# Interface chemistry of a minibinder for a Lactobacillus Panacea domain-containing protein

Target, the Panacea domain-containing protein: MKFQAQNPIEVANFVIDLAKKDGKYVTNLQLQKILFFLQGYSLANFKCPLIDSSFSKWKYGPVQQDVYQSFRGYGSSPIVAGALNAYYDNNGKLVIKRYPMIDQHSLGNTEVFNKLKVFTDKLLGKSAWQLVNMTHTHPSWKNDYDKIMQHCADDYKNNEILDCYKDNRESLND

Starting binder, 75 residues: MSRPPDKKVVRFYLDVLKTLRDSGEILLARVVYNSFRSYELDLSGEAEPDDYFGLPVDEKANLDEFIEELEEYLE

Folding the sequences together gives this model.
């Protein structure tokens, strides 16, 4: 079940869209933890990363910085729409487009996408604080506590993300 | 002491705010407004990386008055 790693903002937009369809909302904090555990799920079940970039070790757990920046204007409020990409084109004209979201076509695999959708639904049932606690009590975060509080910890390695997922697998699927 | 906002950054936020407001995307315009307030906090040097997870959102800010403020800054 190999596929190319995806843009984290496009995975985030999928999570937001699925939450909206389920009548749920997601905050930026919850979103970061959902992305982290989706990455761990993908490493465990598909043997490849879902997200093409790293997660930083921050005070409230793992953070994908591009997604963090895209949604920080929401503060602690529910995210109401997928991220926009705004830029000036070569003629200096402002362009505003919504980032796409991942789907069965971007992954090239319907079975992978459906499994991701099922697991995302389970993650949406967890509070941000449940997910944060799973990361905080795990050695991958806890062993770097002093560096994290000084804002100088290295990013998560993929095997750390995998191990955090595996060690919390039963709770995440409950 | 906070650094003054970069005029190119202010121009970008102004253009995005006006476009979203004029198209009726008021909720998204407020998110962009809050993103600008986050940029101002960055310039203050007082923010830590996680602070923006809990940053209060001003849901009642007058977008027209704010747009005028940015236009005056760029004069």
């Amino acid at each position: 079940m190999k596929f190319q790693a995806q843009n984290p903002i496009e995975v985030a937009n999928f999570v937001i869209d699925l939450a909206k369809k389920d009548g749920k909302y997601v905050t930026n904090l919850q979103l970061q933890k959902i992305l982290f555990f989706l990455q761990g799920y993908s490493l465990a079940n598909f043997k490849c990363p879902l997200i093409d970039s790293s997660f930083s070790k921050w005070k409230y757990g793992p953070v994908q910085q591009d997604v963090y920046q895209s949604f920080r204007g929401y503060g602690s409020s529910p995210i109401v729409a997928g991220a926009l990409n705004a830029y000036y084109d070569n003629n200096g004209k402002l362009v505003i487009k919504r980032y796409p979201m991942i789907d069965q076509h971007s992954l090239g695999n319907t079975e992978v996408f459906n499994k991701l959708k099922v697991f995302t639904d389970k993650l949406l049932g967890k509070s941000a604080w449940q997910l944060v606690n799973m990361t905080h009590t795990h050695p991958s975060w806890k062993n770097d506590y002093d560096k994290i509080m000084q804002h100088c910890a290295d990013d998560y390695k993929n095997n750390e993300i995998l191990d955090c997922y595996k060690d919390n697998r039963e709770s995440l699927n409950d | 002491m906070s650094r003054p906002p970069d005029k190119k950054v202010v121009r970008f936020y102004l253009d995005v705010l006006k476009t979203l407001r004029d198209s009726g995307e008021i909720l998204l315009a407020r998110v962009v407004y809050n993103s600008f307030r986050s940029y101002e906090l960055d310039l203050s040097g007082e923010a830590e990386p996680d602070d923006y997870f809990g940053l209060p959102v001003d849901e009642k800010a007058n977008l027209d008055e704010f747009i005028e403020e940015l236009e005056e800054y760029l004069e």

Binder helix 1 lies against the target's strand residues L84, A86, Y88, L94 and I96. Helix 2 crosses target R72, G73 and Y74, and helix 3 meets a patch including target W58, Y60 and Y68.

All structures and changes in binding come from computation, not experiment. Each candidate is built on, and compared with, the best design so far, called the parent. Replacements are always in the binder, and the residues they contact are the target's.

## Helices 1 and 2

Candidate 1 makes L20F, where leucine packs against target L84 and I96. Applied to the parent, the replacement is predicted to be binding-neutral and is not kept. Phenylalanine meets the same partners, and binder F12 gains target L94. This hydrophobic patch apparently accepts either side chain.

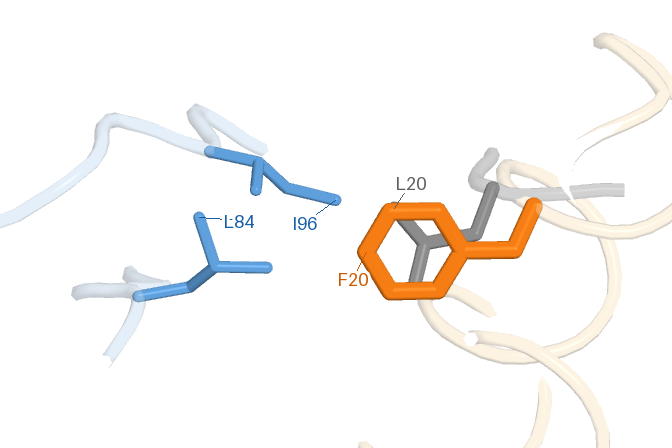
L20F beside target L84 and I96, with the old side chain gray, the new one orange and target residues blue. Only one of the repeated predictions is pictured each time, with dashes for its possible hydrogen bonds; the text follows the consensus of the predictions, so the two can differ.

Candidate 2 combines R11K, D15R and N34Q. R11 grazes target Y88, D15 hydrogen-bonds to Y88, and N34 bonds to the G73 backbone. With these replacements, predicted binding goes down sharply. K11 remains peripheral, R15 shifts to L94, and Q34 touches G73 without bonding. The lost hydrogen bonds are a plausible cause, though no replacement is isolated.

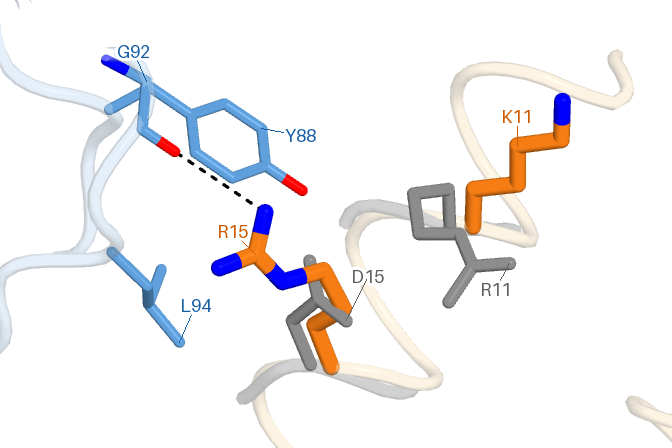
D15R and R11K near target Y88, G92 and L94.

Candidate 3 makes S38F, where serine contacts target R72. The parent is predicted to be outperformed, so this candidate becomes the new parent. The ring covers R72, G73 and G75, while a backbone hydrogen bond to target S76 passes from binder F53 to L55. Glycines leave the backbone exposed, which probably suits a flat, nonpolar ring.

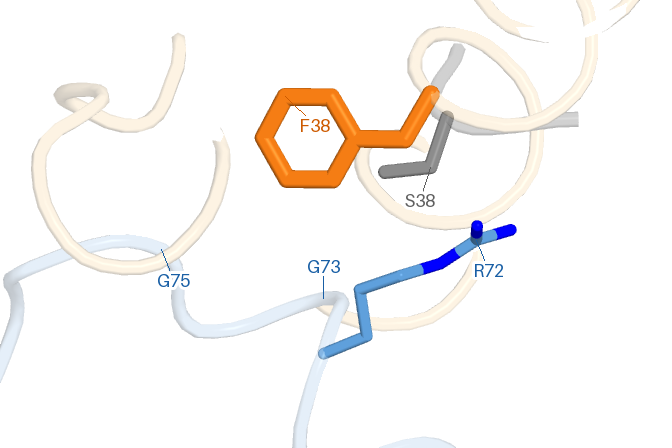
S38F with target R72, G73 and G75.

## Helix 3 and its neighbors

Candidate 4 combines S35N, D50Y and P56L. S35 lightly touches target R72 and G73, and P56 brushes S76. D50 rests on target W58, K59 and Y60, hydrogen-bonding to the backbone of the latter two. Together, the replacements disfavor binding in the prediction. N35 bonds to the G73 backbone and L56 stays marginal, but Y50 lies against W58 and H151 without the aspartate's bonds.

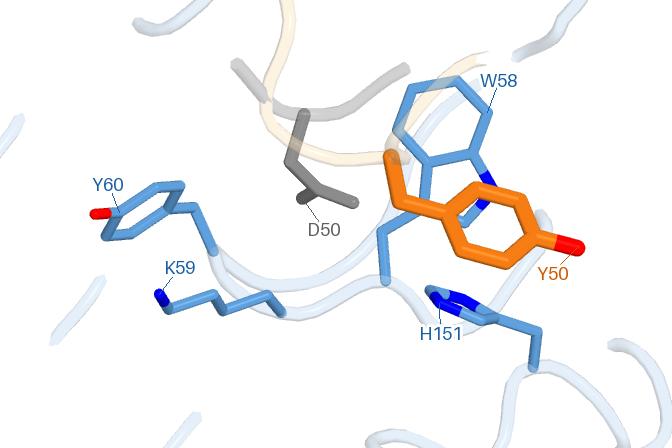
D50Y near target W58, K59, Y60 and H151.

Candidate 5 makes D50Y alone, at the same aspartate bonded to target K59 and Y60. Predicted binding goes down. The tyrosine contacts K59 and H151, again without backbone bonds, and binder F38 loses its packing. New bonds elsewhere do not compensate. A compact carboxylate probably fits this loop's backbone amides in a way that a bulky ring cannot.

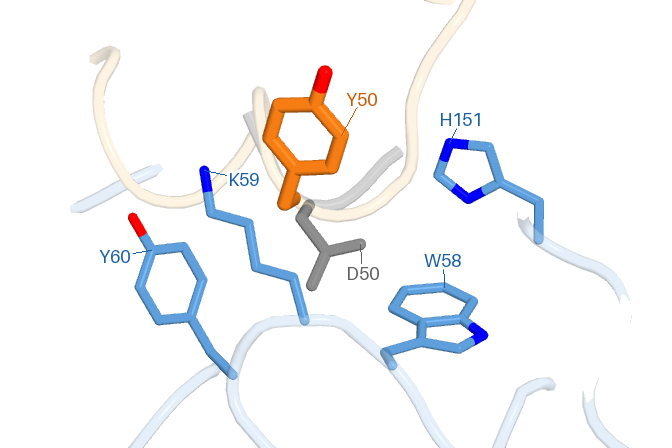
D50Y as a single replacement, with target W58, K59, Y60 and H151.

## The aromatic contacts

Candidate 6 combines F12R, F38Y and Y52R. F12 sits on target A86 and Y88, F38 on R72, G73 and G75, and Y52 on Y68 and R72. The parent is predicted to be by far the better binder. R12 retains only Y88, Y38 has no stable contact, R52 hardly reaches the target, and binder D42 loses its salt bridge to target R72. Exchanging rings for positive charges may contribute, but the effects cannot be separated.

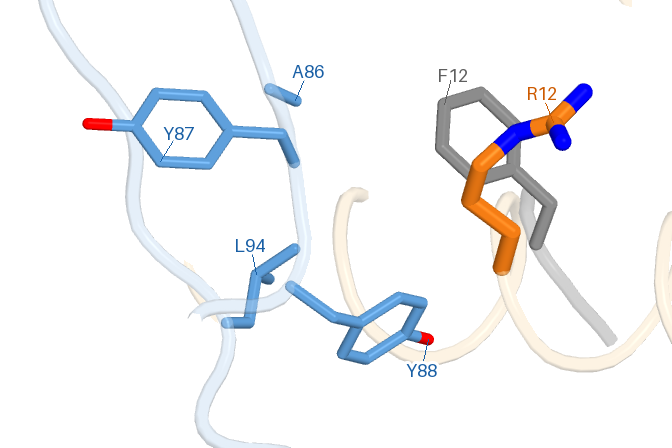
F12R beside target A86, Y87, Y88 and L94.

Candidate 7 combines F38L, F53A and V57A. F38 covers target R72, G73 and G75, and V57 touches Y74. F53 fills a pocket formed by target N28, L29, Q32, W58, V63 and Y68. The set is predicted to disfavor binding. L38 keeps only R72, A53 leaves the pocket, and A57 loses contact. Each side chain is smaller, so reduced burial is the likely cost.

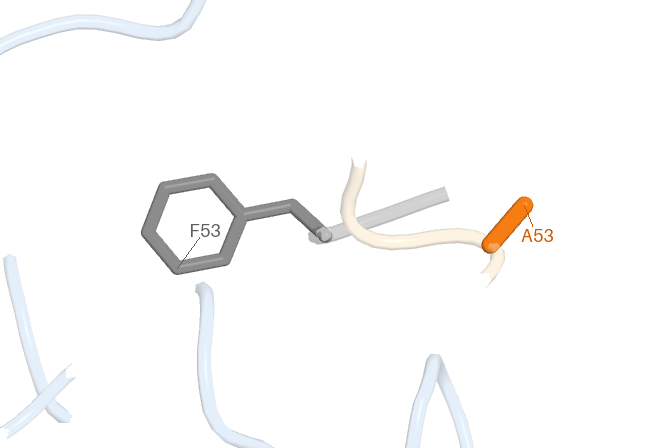
F53A, with the old binder overlaid on the new pose and no target residue near enough to draw.

Candidate 8 combines Y39W, F53S and G54I. Y39 skims target R72, F53 occupies the pocket, and G54 just reaches target S76. With these changes, modelled binding goes down. W39 and I54 find no lasting partner, and S53 only brushes S76. As with alanine, the vacated pocket is a likely contributor.

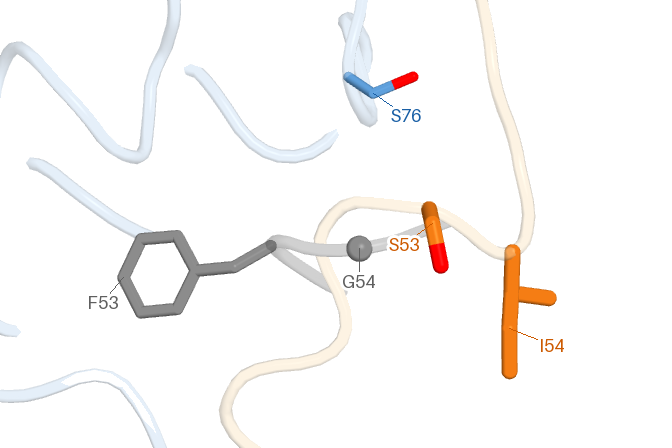
F53S and G54I near target S76, with the old binder overlaid on the new pose.

## Around target G73, Y74 and Y60

Candidate 9 combines L20F, V31F and G54D. In the parent, L20 contacts target I96, V31 lies on G73 and Y74, and G54 grazes S76. The parent is predicted to be outperformed, and all three replacements carry forward. F20 contacts L84 and I96, F31 presents a broader face to G73 and Y74, and D54 packs against and hydrogen-bonds to target Y60. L20F was neutral alone on an earlier parent, which points toward the other two without distinguishing them.

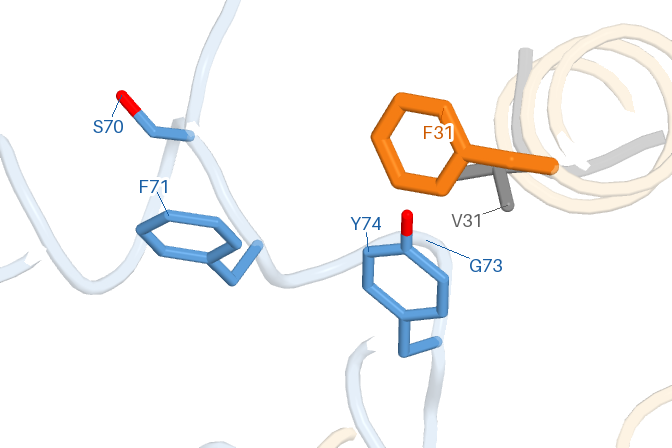
V31F with target S70, F71, G73 and Y74.

Candidate 10 combines V16L, F31Y and V57Y. V16 touches target L94, F31 covers G73 and Y74, and V57 meets Y74. The set is binding-neutral in the prediction and is not kept. L16 adds I96, Y31 bonds to the S70 backbone, and Y57 adds G73 and S77. Binder Y52 loses target Y68, which may offset these gains.

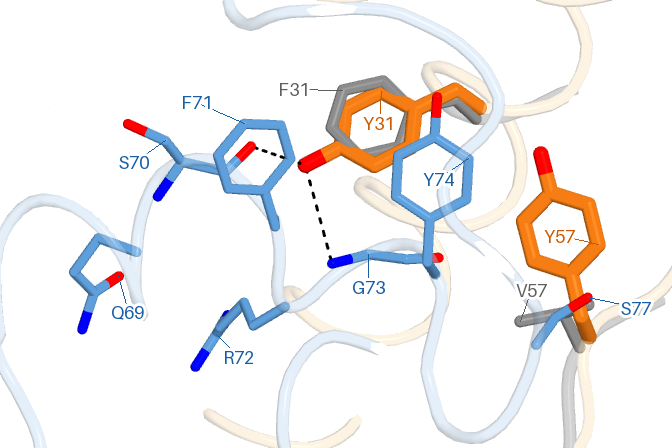
F31Y and V57Y near target S70, G73, Y74 and S77.

Candidate 11 makes L28F, at a leucine only loosely touching target Y74, A81 and L84. Predicted binding stays put, and the parent is retained. The ring packs against A81 and L84, but this added contact, apparently at the edge of the interface, brings no evident benefit.

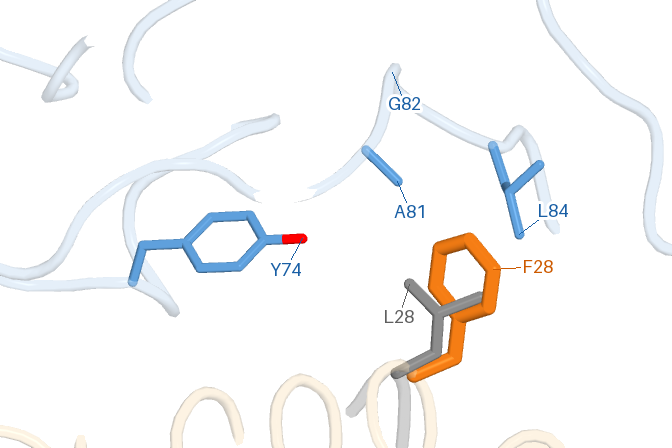
L28F beside target Y74, A81 and L84.

## The charged positions

Candidate 12 combines R11V, L28K and D54E. R11 grazes target Y88, L28 has only light contacts, and D54 bonds to target Y60. The parent is predicted to be matched and stays in place. V11 remains marginal, K28 rests on L84, and E54 preserves the Y60 bond. Either acid seems able to serve at position 54.

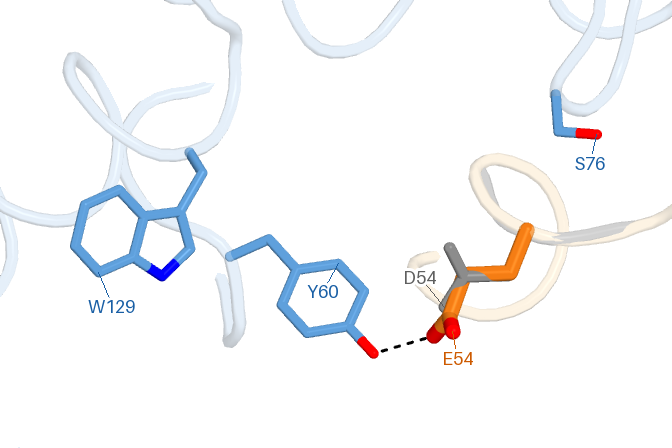
D54E with target Y60, S76 and W129.

Candidate 13 makes D42R, at the aspartate that forms a salt bridge with target R72. Applied to the parent, it strongly disfavors predicted binding. R42 has no stable target contact, and binder P49 and D50 lose part of their hold. The reversal removes an attraction and puts like charges near each other, probably disturbing helix 3 as well.

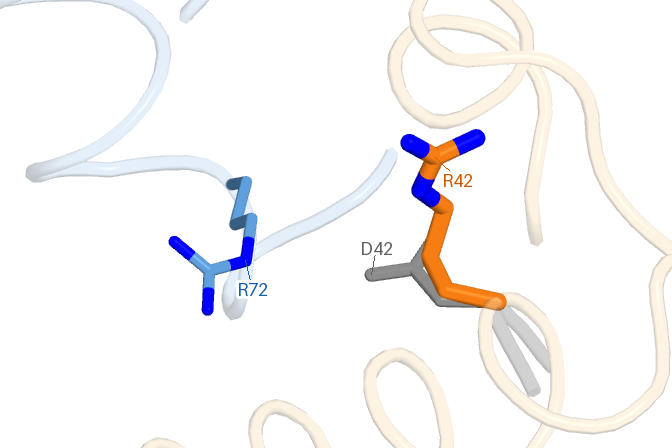
D42R and target R72.

## Packing across the three helices

Candidate 14 combines V16A, F31V and V57A. V16 contacts target L94, F31 covers G73 and Y74, and V57 touches Y74. Computed binding goes down steeply. A16 scarcely reaches L94, V31 keeps its partners with less surface, and A57 loses contact. Binder D50 also loses its bond to target Y60. The combined loss of hydrophobic bulk probably loosens the interface.

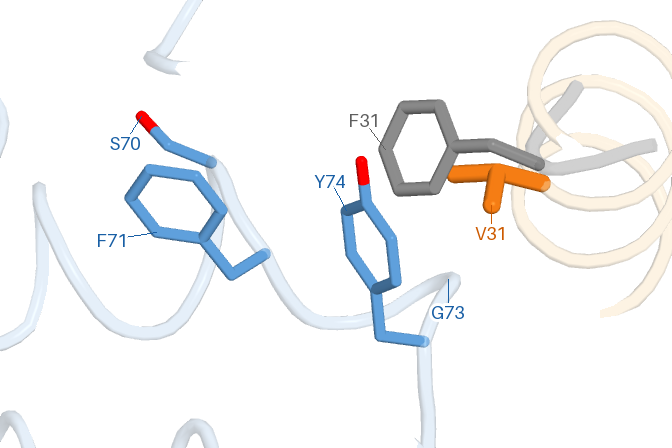
F31V near target S70, F71, G73 and Y74.

Candidate 15 combines Y39Q, Y52D and F53V. Y39 skims target R72, Y52 lies on Y68 and R72, and F53 fills its pocket, which now includes Y60. The parent is predicted to be much the better binder. Q39 has no steady partner, while D52 gains a salt bridge to R72. V53 packs only against Y60, although its backbone bonds to Y68. The new polar contacts apparently cannot make up for the lost aromatic packing.

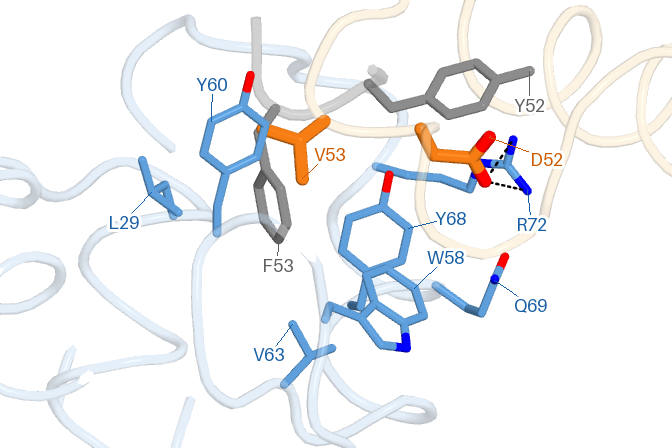
F53V and Y52D with target L29, W58, Y60, V63, Y68 and R72.

Candidate 16 combines F31Y, F38G and E59T. F31 covers target G73 and Y74, F38 spans R72, G73 and G75, and binder E59 brushes target S77. The set is predicted to disfavor binding heavily. Y31 bonds to the S70 backbone and adds F71, T59 loses contact, and G38 hardly touches R72. Because Y31 was tolerated in candidate 10, F38G is the likeliest cause, as it removes a ring and may also destabilize the helix.

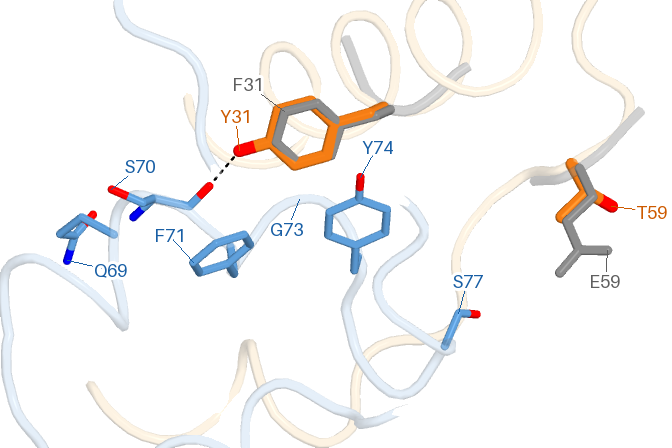
F31Y and E59T near target S70, F71, G73, Y74 and S77.

## The resulting interface

The best design is candidate 9, carrying L20F, V31F, S38F and G54D. It is predicted to bind far better than the starting design, and its modelled interface is confident.

Final sequence: MSRPPDKKVVRFYLDVLKTFRDSGEILLARFVYNSFRFYELDLSGEAEPDDYFDLPVDEKANLDEFIEELEEYLE

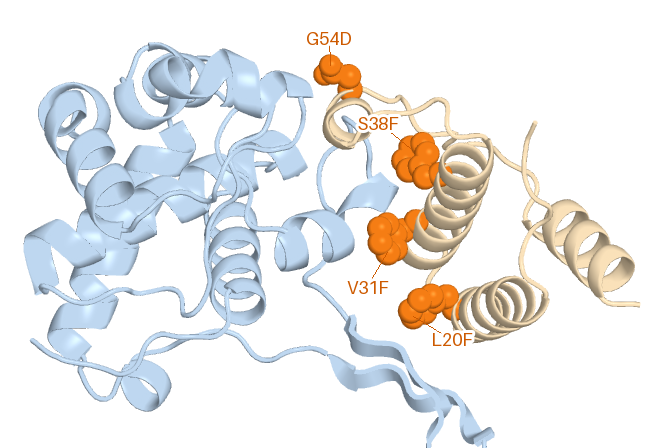
The final complex, with the target pale blue, the binder pale orange and side chains that differ from the start as orange spheres.

## What the target prefers

The predictions favor phenylalanine at binder position 38, over target R72, G73 and G75, and acids at two anchors: D42 opposite target R72 and D50 against the K59 and Y60 backbone. Single replacements support each of these choices.

Evidence from combined replacements favors F53 in the pocket by target W58 and Y68, an aromatic ring at 31 over target G73 and Y74, and either acid at 54 for target Y60. It also supports keeping binder F12, D15 and Y52, and hydrophobic side chains at least as large as valine at 16 and 57. Positions 11, 20 and 28 appear more permissive.

The predictions argue against a positive charge at 42, a bulky ring at 50, and shrinking the aromatic side chains at 31, 38 and 53. Added contacts at the rim do little for predicted binding, and new polar bonds do not rescue candidates that give up these anchors.